Fitting a nanobody to an acidic surface with oily patches

How do you grip a surface where negative charges sit right beside greasy side chains? Carboxylates invite lysine and arginine, but they are also comfortable in water, so a salt bridge may barely repay the cost of forming it. Hydrophobic groups reward burial, provided the shapes match. Our target, a bacterial Halobacterial output domain-containing protein, poses both problems to a nanobody.

Target sequence: MPFRIEADFPLESDWLPPDAFTQVYVSATEAIDVALEGVEDPAFQEVRVVDAETGVVVWRSTDEAD

Starting nanobody: QVQLVESGGGLVQAGDSLRLSCAASGRTFGILKDGWFRQALGKEREFVAVIVVSSGLTYYTDSVKGRFTISRDNAKNTVYLQMNSLKPEDTAVYYCARRQPGSGGSFRRADRVTYWGQGTQVTVSS

Every structure and binding outcome here is a computer prediction, with nothing measured. Residues are numbered sequentially along each chain, without an antibody numbering scheme.

In the starting model, the binder's Lys33, Phe37, Phe47, Val50, Ala97, Arg99 and Thr114 gather around the target's Trp15. Its Lys33, Arg99 and Arg112 form salt bridges to the target's Glu37, while CDR2 lies against the target's Pro17, Tyr25 and Glu30. Each round alters the best design so far.

We begin with F107L in CDR3, which is predicted to weaken binding. The binder's Phe107 only grazes the target's Leu36, yet with leucine the model finds no reliable docking arrangement. So light a contact does not explain the loss.

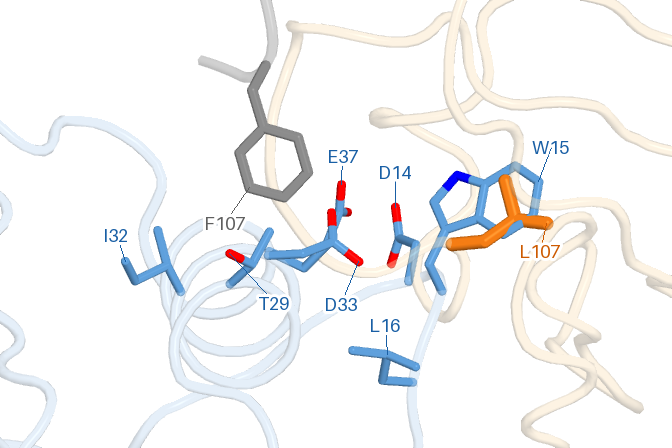
F107L laid onto the earlier pose near the target's Trp15, Asp33 and Glu37, with the old side chain gray, the new one orange and target residues blue. In every panel, a dashed line is a polar contact in that particular model; the description keeps to bonds found in a majority of the models.

F107Y also classes as affinity-reducing in the prediction. Tyrosine keeps the ring and adds a hydroxyl, but again no convincing complex emerges. Aromatic character alone is apparently not enough here, and Phe107 stays.

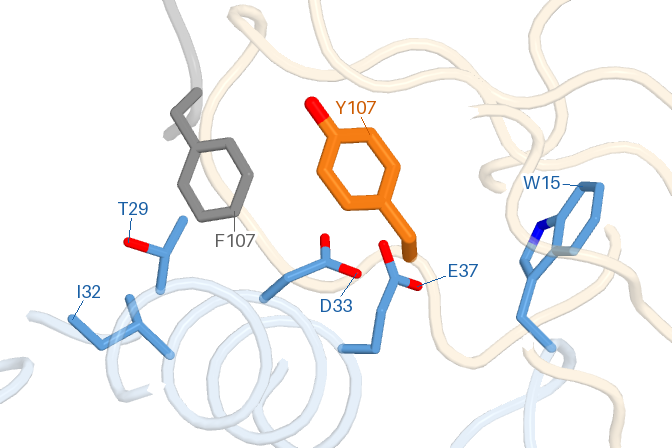
F107Y laid onto the earlier pose, with the target's Trp15, Ile32, Asp33 and Glu37.

Compared with the starting design, Y59M in CDR2 is probably the weaker binder. The binder's Tyr59 rests on the target's Leu16, Pro17 and Ala20 and hydrogen bonds to its Tyr25. The methionine variant has no dependable pose, perhaps because a flexible chain replaces a flat ring poorly.

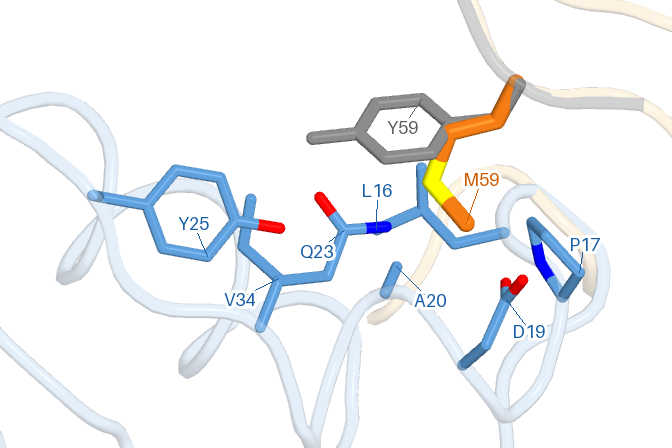
Y59M laid onto the earlier pose, with the target's Leu16, Pro17, Ala20 and Tyr25.

If the binder takes on K33Y, L57I, F107L and R109P together, its engagement will likely be impaired. No clear pose results. The set removes Lys33's salt bridges to the target's Asp33 and Glu37, takes away the arginine that bonds to Glu37's backbone, and reshapes the side chain facing its Tyr25. It also repeats F107L, so blame cannot be assigned.

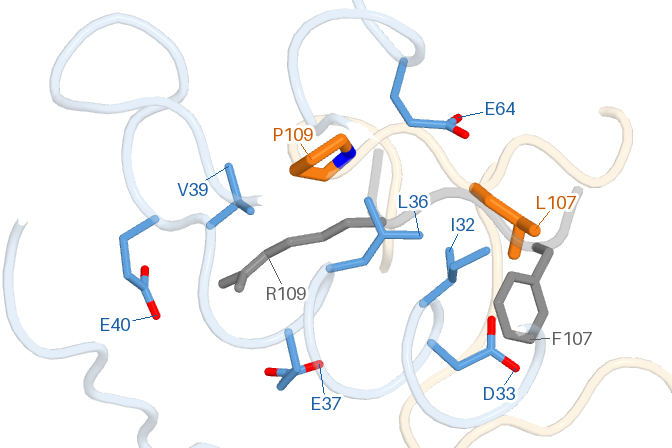
R109P and F107L, with the target's Leu36, Glu37, Val39 and Glu40.

With Y59F, predicted association is strongly favored over the starting design. The ring gives up its hydrogen bond but keeps the target's Leu16, Pro17 and Ala20, and now packs against Tyr25 and Val34 too. This patch seems to suit a wholly nonpolar ring better than tyrosine or methionine. Nearby, the binder's Val52 and Ser54 pick up the target's Asp33, while Lys33 loses its bridge to that residue and Ser55 its bond to Glu30. This becomes the best design so far.

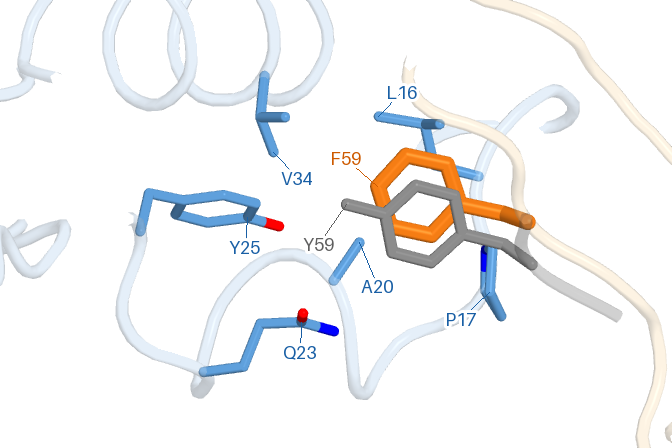
Y59F, with the target's Leu16, Pro17, Ala20, Tyr25 and Val34.

Were that design to adopt V52I, F59G, A97P and R98K, we would expect a large loss of binding. The model cannot place the variant reliably. Glycine deletes the ring at 59, isoleucine adds bulk by the target's Asp33, and proline constrains the backbone beside its Trp15, which Arg98 only brushes. Any of these could contribute.

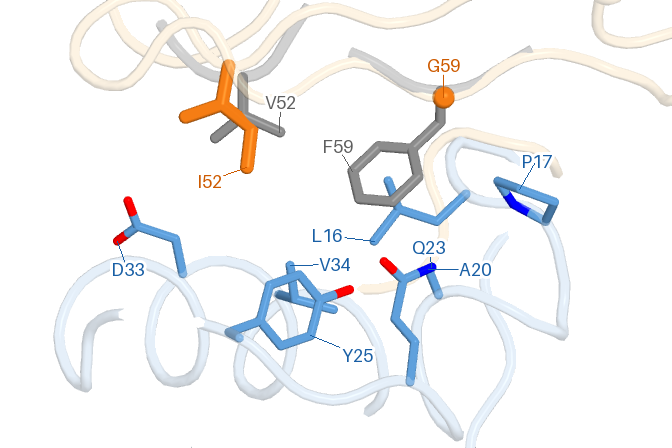
F59G and V52I laid onto the earlier pose, with the target's Pro17, Tyr25, Asp33 and Val34.

R99K in CDR3 is predicted to reduce affinity sharply. The binder's Arg99 both lies against the target's Trp15 and pairs with its Glu37, whereas the lysine variant has no credible pose. The charge is unchanged, which suggests that arginine's reach and flat guanidinium group matter for serving both partners.

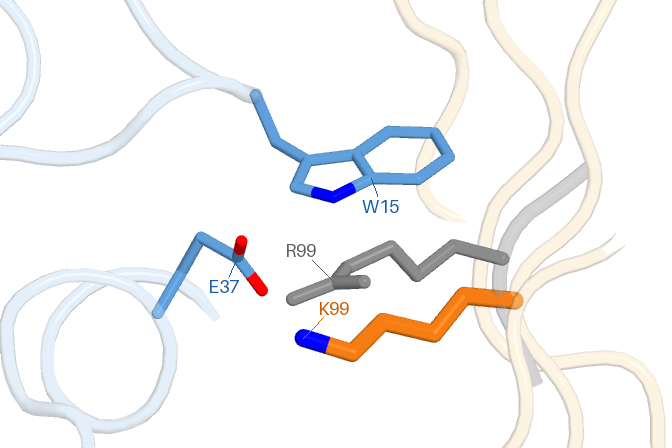
R99K, with the target's Trp15 and Glu37.

Against the best design so far, a variant with F59Y, A97L, R109P and R112K is probably much weaker. It fails to dock convincingly. The set restores the less favored tyrosine and enlarges a side chain touching the target's Trp15. It also replaces Arg109, by now lying along the target's Val39 and Glu40, and Arg112, which holds its Leu36 and Glu37. These effects cannot be separated.

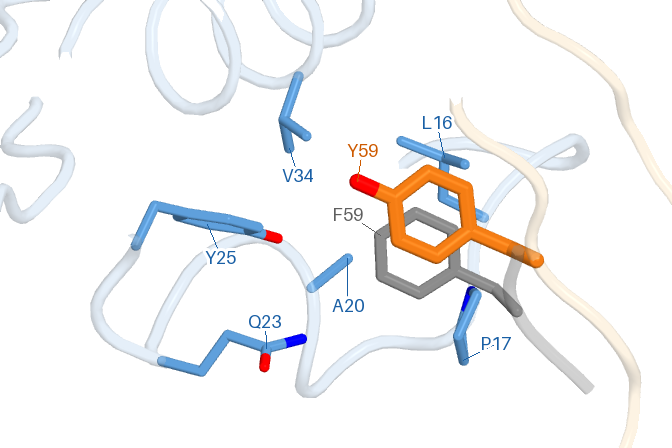
F59Y, with the target's Leu16, Pro17, Tyr25 and Val34.

Give the binder S55T, P101L, R109K and T114N, and its engagement will likely be enhanced. Thr55 settles against the target's Glu30, which serine hardly reached, and Leu101 meets its Leu36 and Glu37, where proline had no lasting contact. Asn114 stays on the target's Trp15. Lys109 gives up arginine's backbone hydrogen bonds and only skims the target's Glu40. Added packing may outweigh that loss, but no single substitution can take the credit. All four are carried forward.

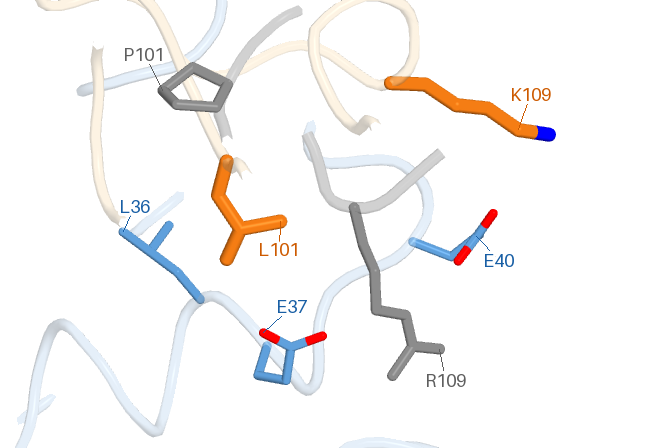
R109K and P101L, with the old binder laid onto the new pose beside the target's Leu36, Glu37 and Glu40.

For the binder carrying F107N, association is disfavored in the model. Phe107 now nestles among the target's Leu36, Val39 and Pro42, and asparagine trades all that for a hydrogen bond to the backbone of its Ser61. Since leucine and tyrosine also fell short, the position seems to need a large ring with no polar group.

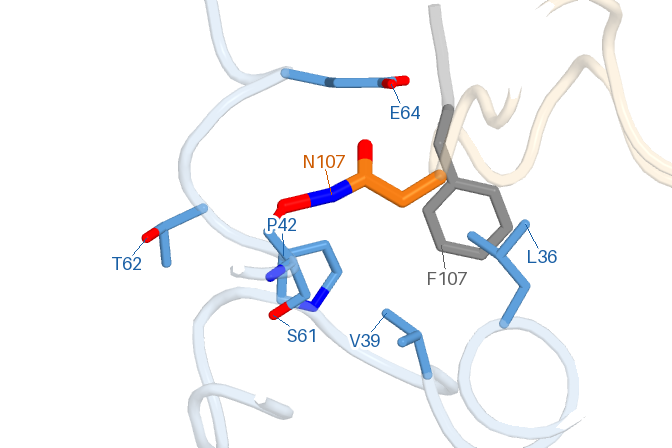
F107N, with the target's Leu36, Val39, Pro42 and Ser61.

Introducing R108N in CDR3 is expected to improve binding. Arg108's salt bridge to the target's Asp66 gives way to a hydrogen bond with the backbone of its Ala43. Meanwhile the binder's Lys109 pairs backbone to backbone with the target's Glu40, and Arg112 packs against that residue too. A shorter side chain may let the loop sit closer, which could be worth more than an ion pair to the chain's end. Asn108 is kept.

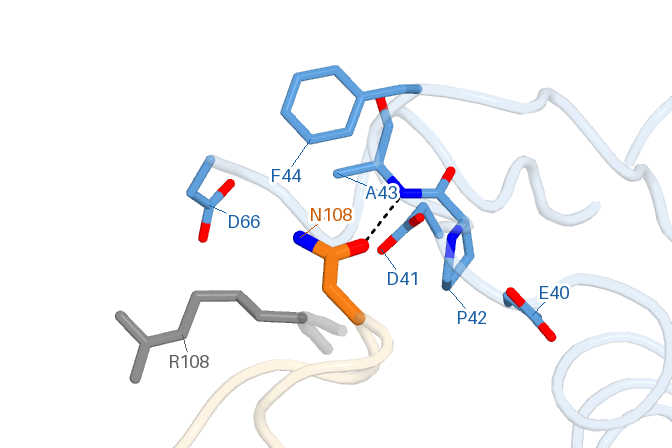
R108N, with the target's Glu40, Asp41, Ala43 and Asp66.

The reversal K109R comes out as roughly affinity-neutral in the prediction. Lysine's salt bridge to the target's Glu40 is exchanged for hydrogen bonds to the backbone of its Glu12 and Glu37. Both versions pack on Glu40 and keep the backbone pairing, which may be why either serves. Lys109 remains.

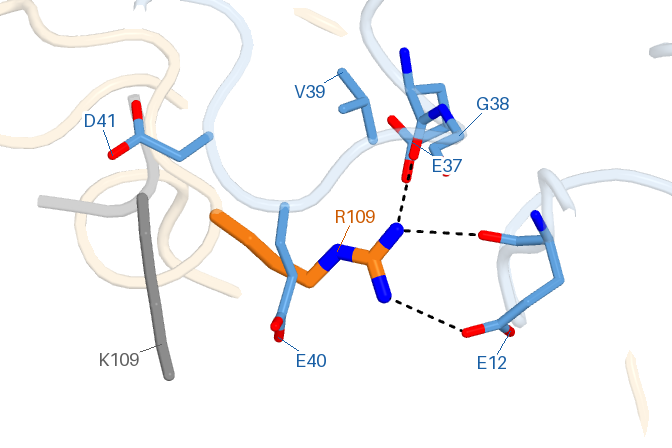
K109R, with the target's Glu12, Glu37 and Glu40.

Beside the best design so far, the combination of L57M, F59H, F107L and R112F is probably the weaker binder. Met57 extends to the target's Asp33, but the more polar His59 lets go of its Ala20 and Val34. Leu107 scarcely reaches the target's Leu36, and Phe112 finds no stable partner in place of arginine's backbone bonds. Thinner hydrophobic packing is a plausible cause, though the substitutions are confounded.

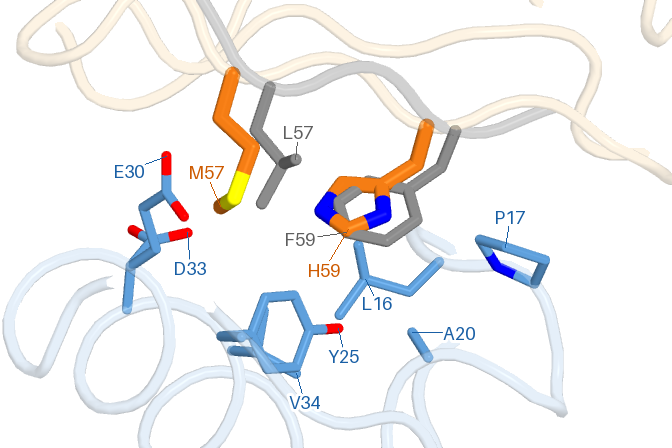
F59H and L57M, with the target's Ala20, Tyr25, Glu30, Asp33 and Val34.

If I31V, K33P, R98N and R112G go in together, engagement will likely be severely impaired. No trustworthy pose remains. In CDR1, valine trims a side chain resting on the target's Asp33, and proline removes Lys33's bridges to its Asp33 (by now restored) and Glu37. Proline and glycine also alter backbone flexibility, so the damage could lie in loop shape as well as lost charge.

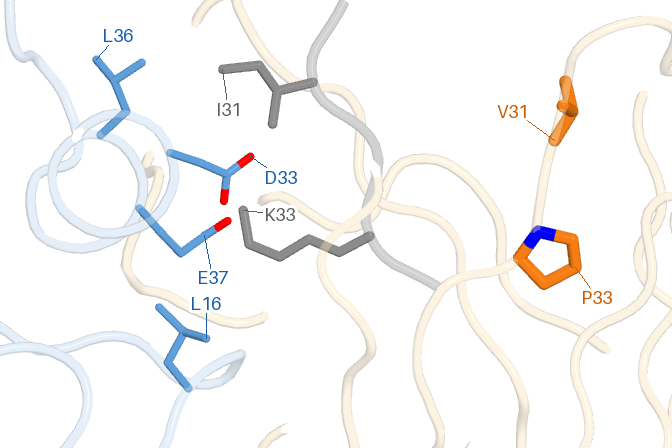
K33P and I31V laid onto the earlier pose, with the target's Asp33, Leu36 and Glu37.

With R112Y in CDR3, predicted association is favored over the best design so far. Arg112 bonded to the backbone of the target's Leu36 and Val39 and packed on its Glu40, while tyrosine merely brushes Leu36 and Glu37, so its own contacts do not explain the gain. The benefit may be indirect: the binder's Lys33 returns to the target's Trp15, Asn108 bonds to Asp41 and Lys109 packs on Glu37, although Ile31 and Leu101 lose contacts. Tyr112 is carried forward.

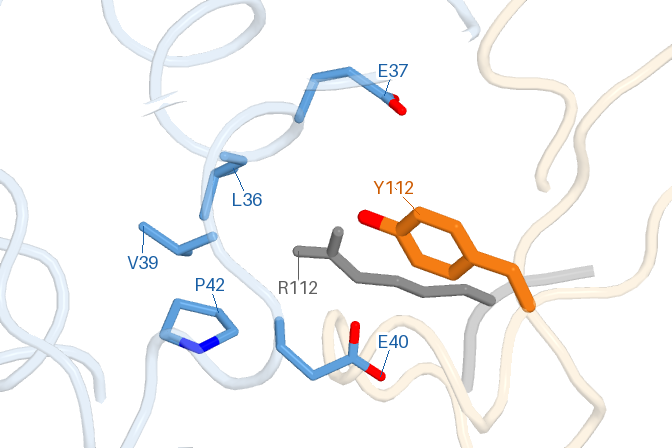
R112Y, with the target's Leu36, Glu37, Val39 and Glu40.

Adding K33W, L57I, R98Y and N108H would bring a large predicted loss of binding. Trp33 touches the target's Trp15, Leu16 and Glu37, and even hydrogen bonds to Glu37, but cannot replace lysine's salt bridges. Ile57 loses the target's Glu30, His108 loses the hydrogen bond to its Asp41, and Tyr98 remains peripheral. The binder's Arg99 also stops packing on Glu37. A disrupted polar network is a reasonable reading, with no one substitution singled out.

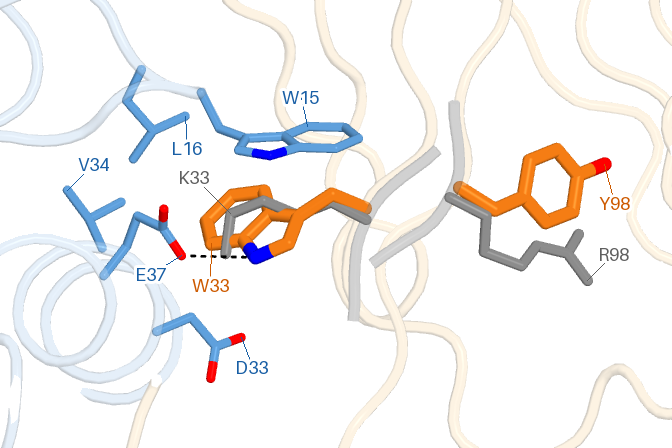
K33W and R98Y, with the target's Trp15, Leu16, Asp33 and Glu37.

A97L, at the base of CDR3, is computed to be strongly affinity-reducing. Alanine and leucine both touch the target's Trp15, so the contacts alone do not account for it. A likely explanation is that leucine crowds a space already sized for the indole ring. Ala97 stays.

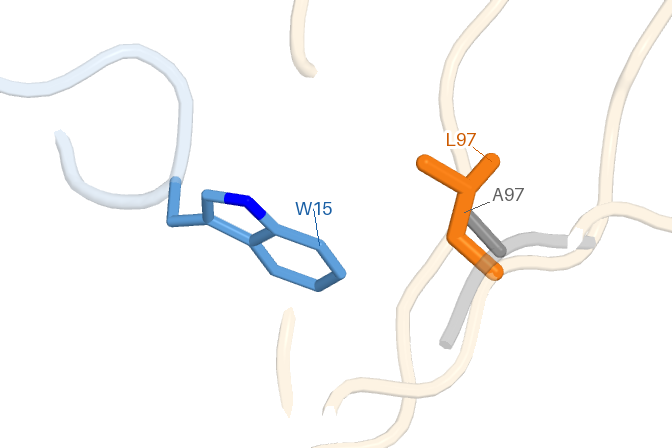
A97L, with the target's Trp15.

The best design overall carries S55T, Y59F, P101L, R108N, R109K, R112Y and T114N. It has a confidently modelled interface and is predicted to bind far better than the start.

Final nanobody: QVQLVESGGGLVQAGDSLRLSCAASGRTFGILKDGWFRQALGKEREFVAVIVVSTGLTFYTDSVKGRFTISRDNAKNTVYLQMNSLKPEDTAVYYCARRQLGSGGSFNKADYVNYWGQGTQVTVSS

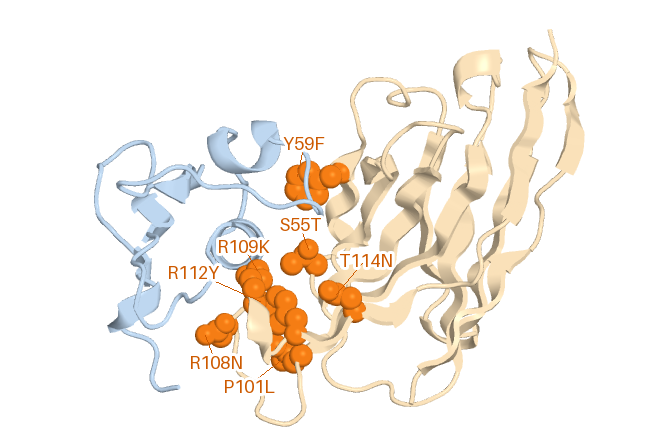
The final complex, with the target pale blue, the binder pale orange and side chains that differ from the start as orange spheres.

The predictions favor a close fit around the target's Trp15, built from the binder's Phe37, Phe47 and Asn114 with a small alanine at 97. They favor phenylalanine at binder position 59, over the patch formed by the target's Leu16, Pro17, Ala20, Tyr25 and Val34, and again at 107, against its Leu36 and Pro42. Thr55 and Leu57 cover the target's Glu30, though neither was tested alone.

Positive charge appears most useful beside that tryptophan, where the binder's Arg99 pairs with the target's Glu37 and Lys33 with both Asp33 and Glu37. The evidence is firmer for Arg99, since Lys33 changed only in combinations. Along the target's Glu40 and Asp41, the models prefer a short, neutral asparagine at binder position 108 and accept lysine or arginine at 109, while tyrosine beats arginine at 112. They argue against bulk at 97, lysine at 99, polar or flexible replacements for the rings at 59 and 107, and the assumption that an acidic target rewards every positive charge.